The target is a DUF722 domain-containing protein. The site the antibody Fv faces is made of helical surfaces and adjoining loops, and it carries both acidic and basic side chains.

Target sequence: MKDKIDRIISDYINGRTQAKIKAIESRYLYRVKQDNLGIRTAYKGTAEPEGNTLDKERMEEDKELIGLRRTLELLGALYNTLTISEKRIIELRYKGYNGFTWYRVAMELESAGIDMPIKRAKKIYIAFKEDVARVL

Starting Fv: VH: QVQLVQSGAEVKKPGASVKVSCKASGYTITIYYIHWVRQAPGQGLEWMGRISTDDEETKYAPRLQDRVTMTRDTSTSTVYMELSSLRSEDTAVYYCARNDSDLGIFYWGQGTTVTVSS VL: DVVMTQSPLSLPVTLGQPASISCKSSQSLLDSYGENLLHWFQQRPGQSPRRLIYKASNRDSGVPDRFSGSGSGTDFTLKISRVEAEDVGVYYCMQNRQAAWTFGQGTRLEIK

Co-folded model of the target and the binder:
């Protein structure tokens, strides 16, 4: 069963954290206002120049966006301390929706020419997860 | 520095067994696989198998799986390769090897000559 | 088993001239990360093998830059831009894309 730290790492590895950030930014930087006054046209709303300026200020104060950006920064910093082999272990363990079993991770590492016993790979995974928990 | 030091040359009769040792130094032996590769005189290289020194999990070449056994002794940082039911075609130099994927370095033992003759 | 086929098997070369060795595999050596699990080894007379190139094109530590590797999938090449006397030996390609490592037959490089 995945805990909160596993979900955060999975989101980072699979690009979902970056996608959430972009989605939130789009809400603030690209708005359509509904215009019901005087003329009934196919148009619904317009963006005002000063509304766009206020939307950027509101965006930089959005607590969810601030939290996601900090998460991205911290995980990026931790992830970049890993060797190539260690990164592959993390990617495989969190790949896709459910990640790979340790049996499958072992097969993929050997097929990638990474001569690492699976017990060592498990220790690397545990250590990384603990490091993420410490900084978040 | 990483070193793999192998046991000395052996002369055996057909039907006997041979056990070659490979002593590792300069690193923690349980971190990496140890592979075994042999080379018959004037011939190319043949992979025999590998052992995980942490738990002795092994994988052997299909041609040899009925006759090869790999073991380890973590207290002496040594791995062993034993080949049974020896034939003249088993005459070869036997190497142990370790691959370091992150450093781009491949370590070989000095080789152990095994001669099988009647 | 993945069959590795080298050509030529014997390669006499004049000092200072280039040399080229081909290696072909019976199936693709490209992994899911886009890397080719094909490696080149040199064995000088009386010595243990030494890896020169890993993952088709990456030189091992301490390997002179006159050695280069190229190719992808099933077709690979090792090149020596200017052969030196110390380059005499047998060259092997090896794959570890499949569990049982397999080597090419070897190419013997000699100075004419």
């Amino acid at each position: 069963m995945k805990d909160k730290i596993d979900r955060i790492i999975s989101d980072y590895i699979n690009g979902r954290t970056q996608a959430k950030i972009k989605a939130i930014e789009s809400r603030y930087l690209y708005r359509v206002k509904q215009d019901n006054l005087g003329i009934r046209t196919a148009y619904k709303g317009t963006a005002e120049p000063e509304g766009n300026t206020l939307d950027k200020e509101r965006m930089e104060e959005d607590k969810e966006l601030i939290g996601l950006r900090r998460t991205l920064e911290l995980l990026g910093a931790l992830y970049n301390t890993l060797t190539i082999s260690e990164k592959r272990i993390i990617e495989l363990r969190y790949k896709g929706y459910n990640g790979f079993t340790w049996y499958r991770v072992a097969m993929e590492l050997e097929s990638a020419g990474i001569d690492m016993p699976i017990k060592r790979a498990k220790k690397i995974y545990i250590a990384f997860k603990e490091d993420v928990a410490r900084v978040l | 520095q990483v070193q793999l030091v192998q046991s000395g040359a052996e002369v055996k009769k057909p039907g006997a067994s041979v056990k070659v040792s490979c002593k590792a130094s300069g690193y923690t032996i349980t971190i990496y696989y140890i592979h075994w590769v042999r080379q018959a005189p004037g011939q190319g290289l043949e992979w025999m198998g590998r052992i995980s020194t942490d738990d002795e999990e092994t994988k052997y070449a299909p041609r040899l799986q009925d006759r090869v056994t790999m073991t380890r002794d973590t207290s002496t940082s040594t791995v062993y390769m034993e080949l049974s039911s020896l034939r003249s075609e088993d005459t070869a130099v036997y190497y142990c090897a370790r691959n370091d994927s992150d450093l781009g370095i491949f370590y070989w033992g000095q080789g152990t000559t095994v001669t099988v003759s009647s | 088993d993945v069959v590795m086929t080298q050509s030529p098997l014997s390669l006499p070369v004049t000092l200072g001239q280039p040399a080229s060795i081909s290696c072909k595999s019976s199936q693709s050596l490209l992994d899911s990360y886009g890397e080719n699990l094909l490696h080149w080894f040199q064995q000088r007379p009386g010595q243990s093998p030494r890896r020169l190139i890993y993952k088709a094109s990456n030189r091992d530590s301490g390997v002179p830059d006159r050695f280069s590797g190229s190719g992808s999938g099933t077709d690979f090449t090792l090149k020596i831009s200017r052969v030196e006397a110390e380059d005499v030996g047998v060259y092997y390609c090896m794959q570890n894309r499949q569990a049982a490592w397999t080597f090419g037959q070897g190419t013997r490089l000699e100075i004419k």

All structures and outcomes here are computed predictions, untested by experiment. Residues are numbered sequentially along each chain, not by an antibody scheme. Antibody residues are marked heavy or light, and unmarked residues belong to the target.

The site includes a loop running through G113, D115, M116 and P117. The helix before it presents E110, S111 and A112, and the helix after it presents a basic patch of K119, R120 and K123. A separate stretch contributes T83, S85 and R88. Each trial modifies the template, meaning the best design so far, which at first is the starting Fv.

Trial 1 makes the replacement heavy R50Y in CDR-H2, where the arginine forms a salt bridge with E110. The complex is predicted to be less stable, and the template stays. The variant cannot be placed reliably on the target, so its contacts are unknown, but tyrosine has no positive charge to offer the glutamate.

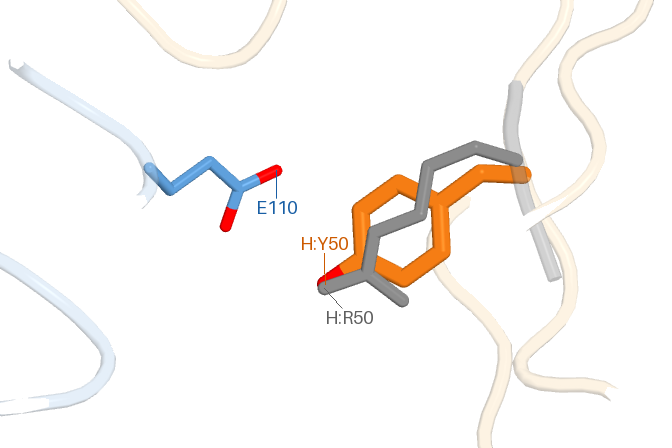
Heavy R50Y beside E110, with the variant overlaid on the template's pose, the old side chain gray, the new one orange and the target blue. Here and below, any dashes link polar atoms that lie close in one sampled model; some don't hold up in repeat predictions, and the text doesn't count them.

Trial 2 tests heavy R50Y/light N96L, adding a change in CDR-L3 at an asparagine that only grazes E110, S111 and G113. Predicted binding is reduced, and the pair is dropped. Again no dependable arrangement emerges. The leucine evidently does not make up for the missing arginine, though its own effect is unresolved.

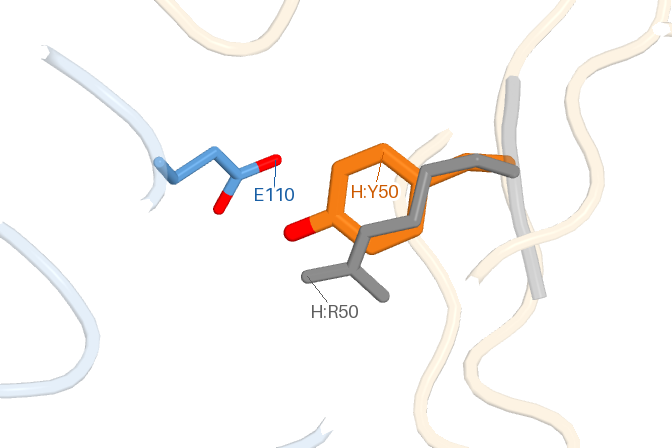
Heavy R50Y and E110, with the double variant superimposed on the template's pose.

Trial 3 combines heavy S101G/light W101P. The CDR-H3 serine hydrogen-bonds to the backbone of G113, while the CDR-L3 tryptophan brushes D115. As far as predicted binding goes, the pair is detrimental and is not kept. The bound geometry is uncertain. Glycine removes a hydroxyl and loosens the backbone, whereas proline removes a large ring and restricts it, so either could unsettle its loop.

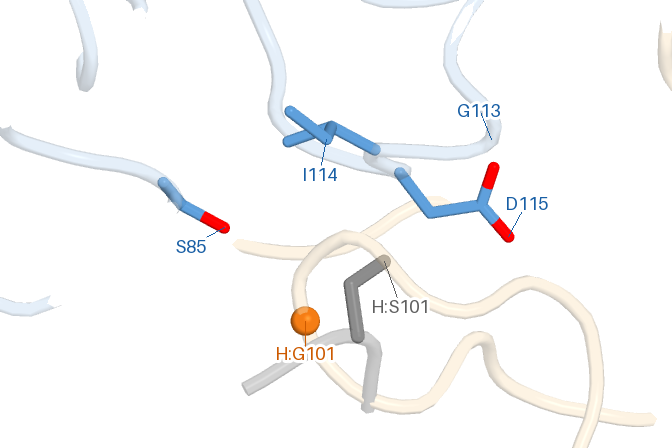
Heavy S101G, overlaid on the template's pose, with S85, G113, I114 and D115.

Trial 4 introduces light Y33D in CDR-L1, where the tyrosine rests against R88. The modelled complex is less stable, so the tyrosine stays. No trustworthy placement shows whether the aspartate reaches the arginine. A broad ring can lie along an arginine side chain, and a short carboxylate probably cannot replace that surface.

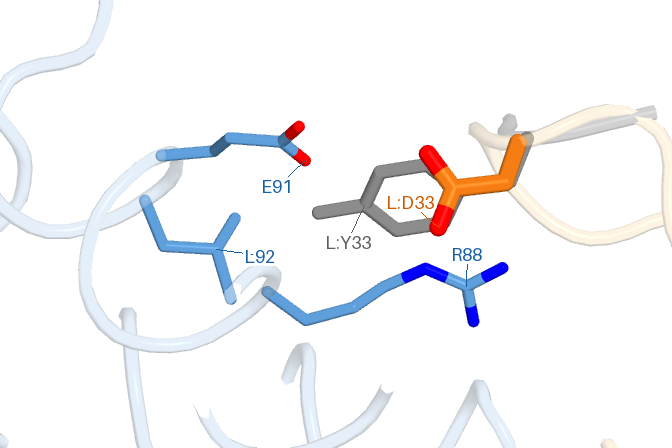
Light Y33D, set onto the template's pose, near R88, E91 and L92.

Trial 5 makes heavy H35I in CDR-H1. The histidine lies against D115 and hydrogen-bonds to it. Computed binding is reduced, and the replacement is discarded. The variant has no well-defined position, but isolatuing an aspartate against a nonpolar side chain would plausibly be costly, since isoleucine offers it no hydrogen bond.

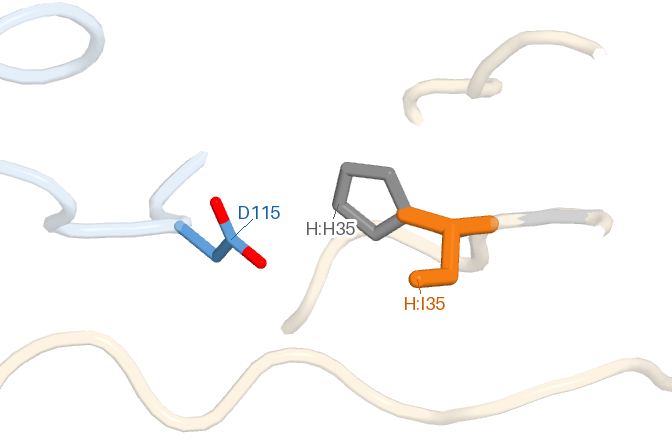
Heavy H35I next to D115, with the variant laid over the template's pose.

Trial 6 tests heavy R50D, reversing the charge of the arginine paired with E110. The replacement is predicted to be detrimental to binding, and the template is unchanged. Its contacts cannot be assigned with confidence. Repulsion from E110 may contribute, but loss of the arginine is the simpler explanation because it also covers tyrosine.

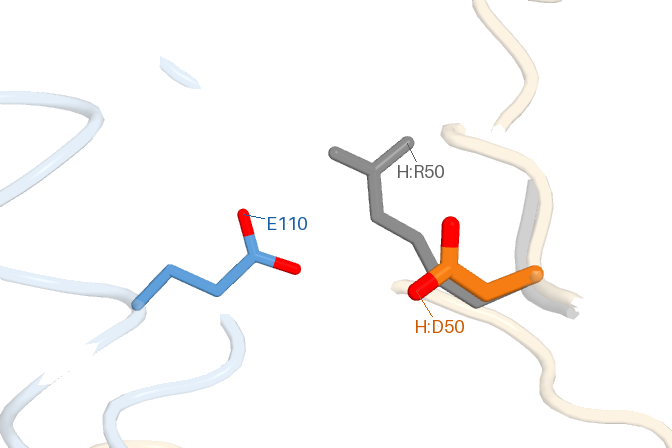
Heavy R50D and E110, with the variant placed in the template's pose.

Trial 7 makes heavy T28D at a CDR-H1 position with no persistent target contact. The predicted complex is more stable, and this variant becomes the template. The aspartate only just reaches K123. That contact explains little by itself, but attraction to the basic patch can act without close packing.

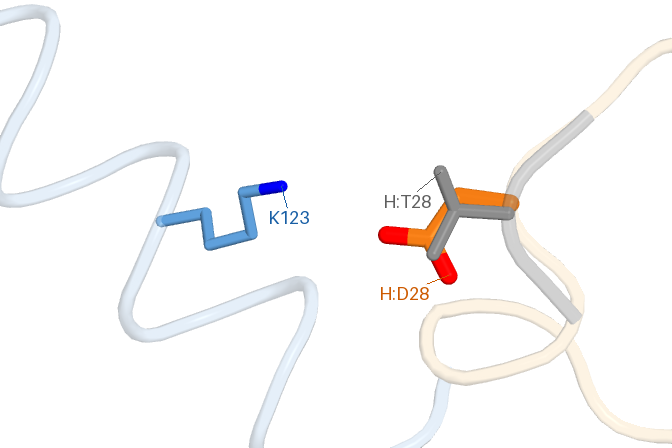
Heavy T28D near K123, with the earlier binder overlaid on the new pose.

Trial 8 combines heavy I31D/light D31N. The isoleucine leans on K119 and R120, and the light-chain aspartate skims A112. Predicted binding is enhanced, and both replacements enter the template. Heavy D31 lies against R120 and K123 and forms a salt bridge with the latter, while light N31 settles on A112 and hydrogen-bonds to its backbone. An acid suits the basic patch, and an amide can donate a hydrogen bond where a carboxylate cannot, so either change or both may be responsible.

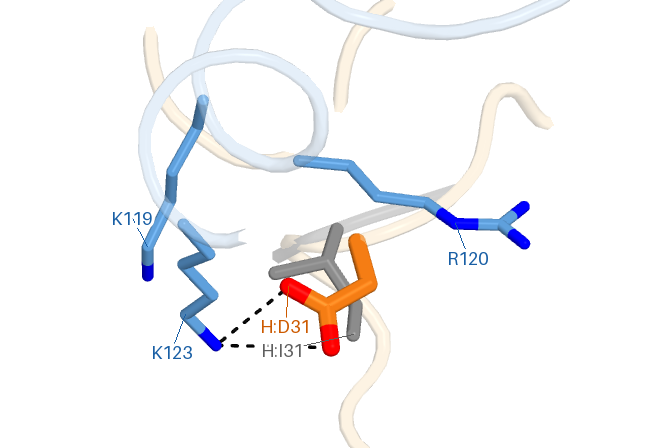
Heavy I31D with K119, R120 and K123.

Trial 9 tests heavy T30E/light Q98S. The CDR-H1 threonine touches K119 and hydrogen-bonds to it, while the CDR-L3 glutamine has no lasting contact. The modelled complex is about equally stable, so the template stands. Heavy E30 forms a salt bridge with K119, and light S98 remains unengaged. Exchanging one polar interaction with the lysine for another seems to gain little.

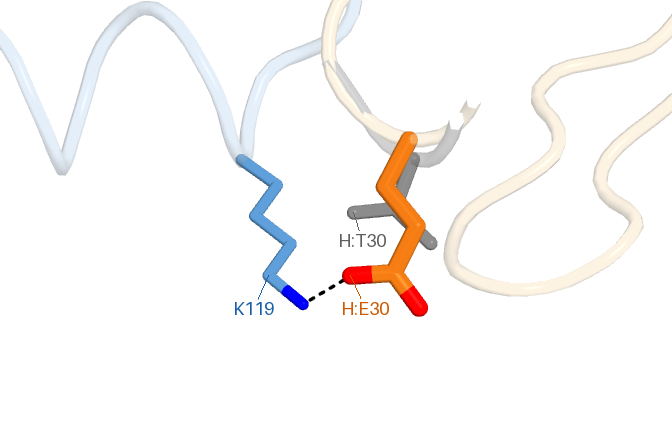
Heavy T30E beside K119.

Trial 10 makes heavy D28T/light Y33E. In the current template the aspartate has a salt bridge with K123, and the tyrosine covers R88 and A112. Predicted binding is greatly reduced, and neither replacement is kept. Heavy T28 loses touch with the target. Light E33 pairs with R88, but the salt bridge from light E35 to that arginine disappears. The new pairing thus appears merely to displace an existing one, while the ring and an acid at the basic patch are both lost. Their shares of the damage cannot be separated.

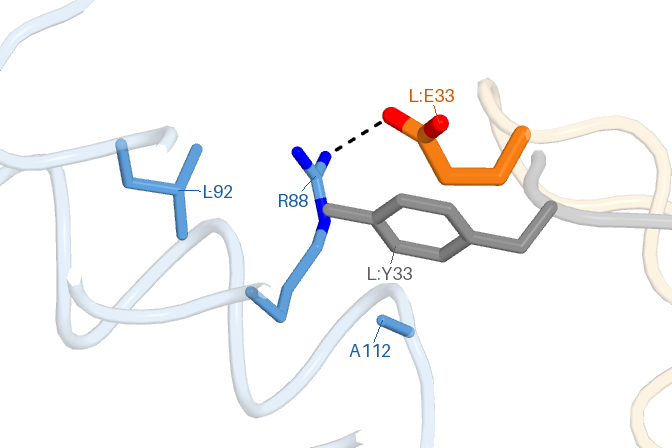
Light Y33E with R88, L92 and A112.

Trial 11 tests heavy Y33W/S52R. The tyrosine lies across D115, M116 and P117, and the CDR-H2 serine grazes P117. For predicted binding the pair is strongly detrimental, and it is rejected. The tryptophan keeps the loop contacts and adds E110, while the arginine brushes Y103 and I118. Elsewhere, heavy D28 switches from K123 to K119, heavy D31 leaves R120, and heavy D54 no longer rests on K119. The added bulk may shift the heavy chain, and a new positive charge near the basic patch may also hurt.

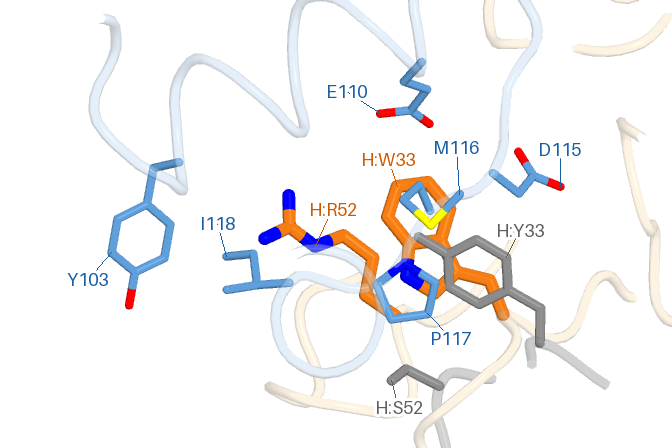
Heavy Y33W/S52R among Y103, E110, D115, M116, P117 and I118.

Trial 12 makes heavy T30E alone, replacing the threonine that hydrogen-bonds to K119. The computed complex is about as stable as the template, which is retained. The glutamate again lies against K119 in a salt bridge. Exposed charges give up favorable hydration when they pair, which may explain the even trade. The result also suggests that light Q98S matters little in trial 9.

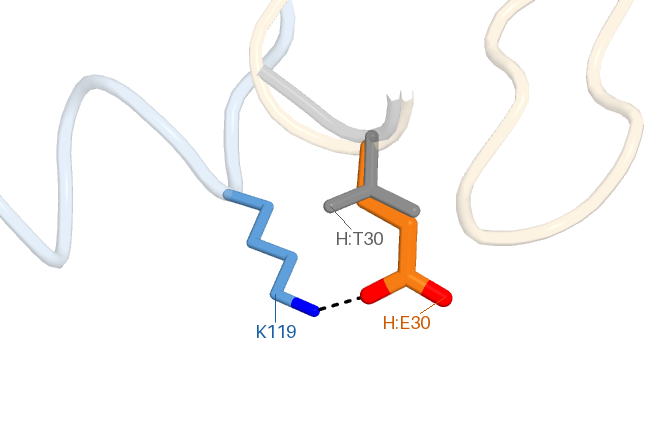
The single replacement heavy T30E at K119.

Trial 13 combines heavy H35K/K59Y. The histidine hydrogen-bonds to D115, and the CDR-H2 lysine forms a salt bridge with E110. Binding is predicted to be reduced, and the template stays. Heavy K35 pairs with D115, whereas heavy Y59 finds no regular partner. Heavy R50 regains a bridge to E110 that this template lacks, and heavy D54 trades its bridge with K119 for a backbone hydrogen bond. The cost could lie in losing the histidine's fit, the lysine's charge at E110, or both.

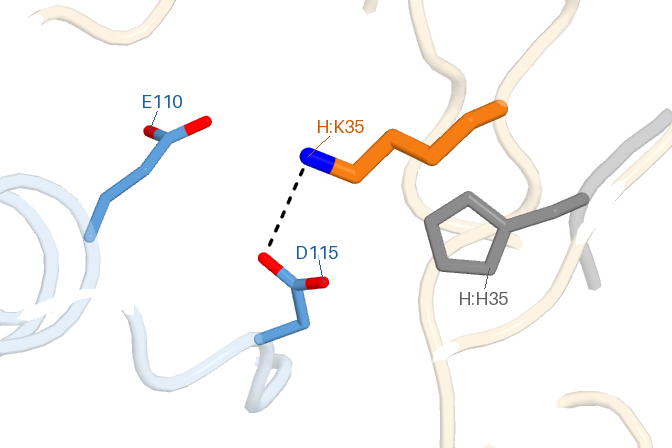
Heavy H35K with E110 and D115.

Trial 14 tests heavy T30E/T58I. The first threonine hydrogen-bonds to K119, and the second, in CDR-H2, makes no sustained target contact. The pair is beneficial to predicted binding and joins the template. Heavy E30 still touches K119 but now bridges to K123, while heavy I58 stays off the target. Nearby, heavy R50 pairs with E110, heavy S52 meets P117, and heavy T53 hydrogen-bonds to K119 as heavy D54 releases it. Because heavy T30E alone is neutral, the isoleucine seems to matter, perhaps by reseating CDR-H2. Whether it helps without the glutamate is untested.

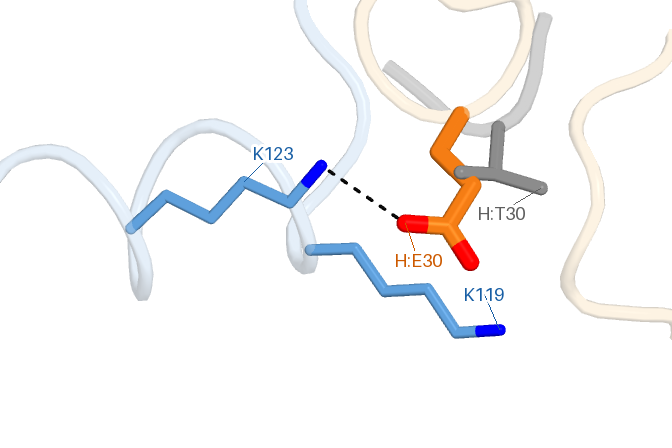
Heavy T30E with K119 and K123.

Trial 15 makes heavy H35K/light R97N. The histidine hydrogen-bonds to D115, and the CDR-L3 arginine to the backbone of S111. The predicted complex is less stable, and the pair is set aside. Heavy K35 forms a salt bridge with D115, but the shorter light N97 hardly reaches S111. Both variants carrying this lysine fare worse, which suggests that fit matters more than charge here, although it is never tested alone.

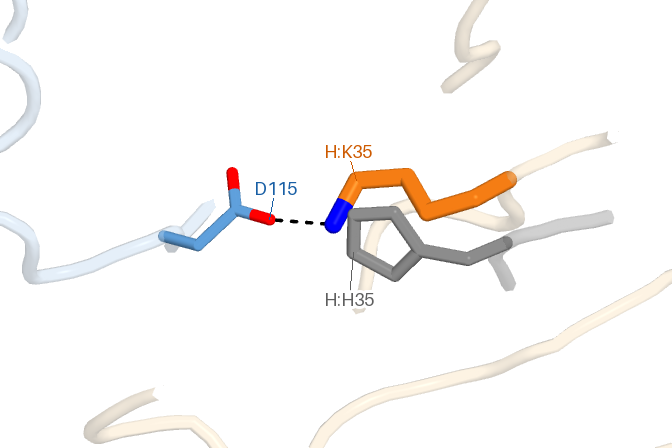
Heavy H35K facing D115.

Trial 16 tests heavy E30T/E56G. The first glutamate touches K119 and pairs with K123, while the second, in CDR-H2, has no stable contact. Modelled binding is reduced, so both glutamates stay. Heavy T30 recovers its hydrogen bond to K119, and heavy D54 returns to that lysine. Heavy T53 loses its own bond there, and heavy S52 and heavy E57 come away from P117. Much of the arrangement from trial 14 is undone, possibly through the reversion, the glycine's flexibility, or both.

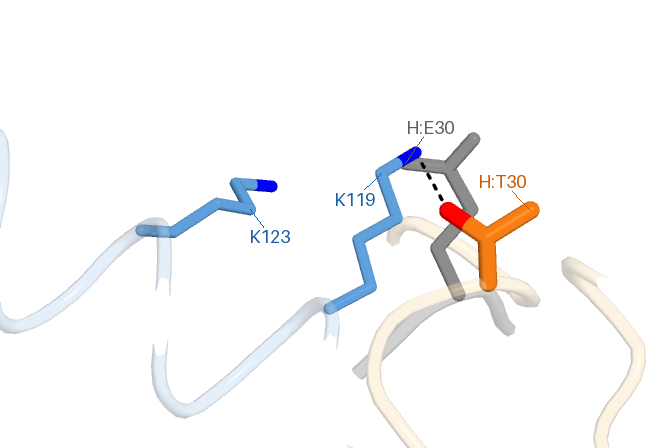
Heavy E30T with K119 and K123.

Trial 17 combines heavy D31T/light L37P. The aspartate rests on R120 and bridges to K123, and the CDR-L1 leucine lightly contacts A112 and G113. The pair is expected to be detrimental to binding and is not adopted. Heavy T31 touches R120 and K123 without a salt bridge. Light P37 keeps the same marginal contacts, and light Y33 gains one with I114. The lost charge is a likely cause, though proline may also strain the light-chain backbone.

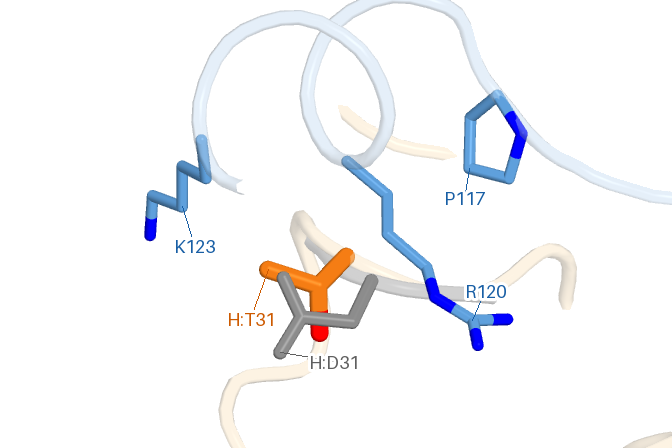
Heavy D31T near P117, R120 and K123.

The best design is the template from trial 14, carrying heavy T28D/T30E/I31D/T58I and light D31N. Its predicted binding is far better than that of the starting Fv, and its interface is modelled with confidence.

Final Fv: VH: QVQLVQSGAEVKKPGASVKVSCKASGYDIEDYYIHWVRQAPGQGLEWMGRISTDDEEIKYAPRLQDRVTMTRDTSTSTVYMELSSLRSEDTAVYYCARNDSDLGIFYWGQGTTVTVSS VL: DVVMTQSPLSLPVTLGQPASISCKSSQSLLNSYGENLLHWFQQRPGQSPRRLIYKASNRDSGVPDRFSGSGSGTDFTLKISRVEAEDVGVYYCMQNRQAAWTFGQGTRLEIK

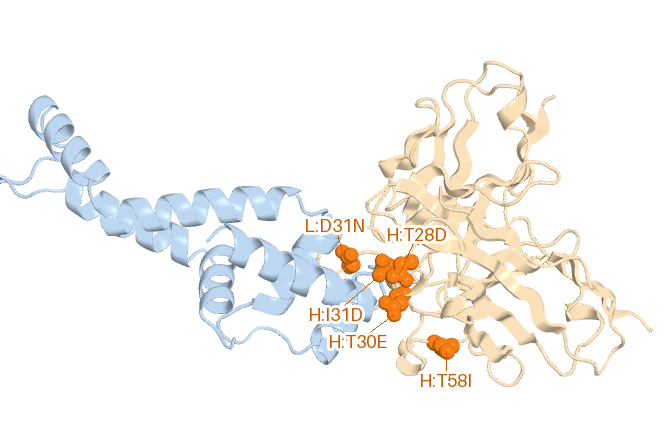
The whole final complex, with the target pale blue, the binder pale orange and the side chains that differ from the start as orange spheres.

The predictions favor an acidic CDR-H1 against the target's basic patch. Heavy D28, E30 and D31 all pair with K123, and the latter two also lie against K119 and R120 respectively. Of these acids, only heavy D28 improves the prediction as a single replacement. Heavy E30 is favored in company with heavy I58, which appears to act indirectly.

Around the target's loop, the favored binder places tyrosine at heavy 33 across D115, M116 and P117, and hydrogen-bonding side chains, heavy H35 and heavy N99, at D115. It meets E110 with the positive charges of heavy R50 and heavy K59, and offers donors to the backbone of S111 and A112 through light R97 and light N31. At R88 it pairs the ring of light Y33 with the acid of light E35. Heavy D102 hydrogen-bonds to T83 and S85 in both the starting and final designs, although no trial probes it.

The predictions argue against removing the arginine at heavy 50, making heavy 35 nonpolar, or exchanging the ring at light 33 for an acid. With less certainty, because the replacements come in pairs, they also disfavor bulkier residues at heavy 33 and 52, lysine at heavy 35, removal of the CDR-H1 acids, and glycine or proline at the loop positions tried. A new salt bridge alone does not ensure better predicted binding, and charge seems to help most where it complements the target without sacrificing a well-fitted contact.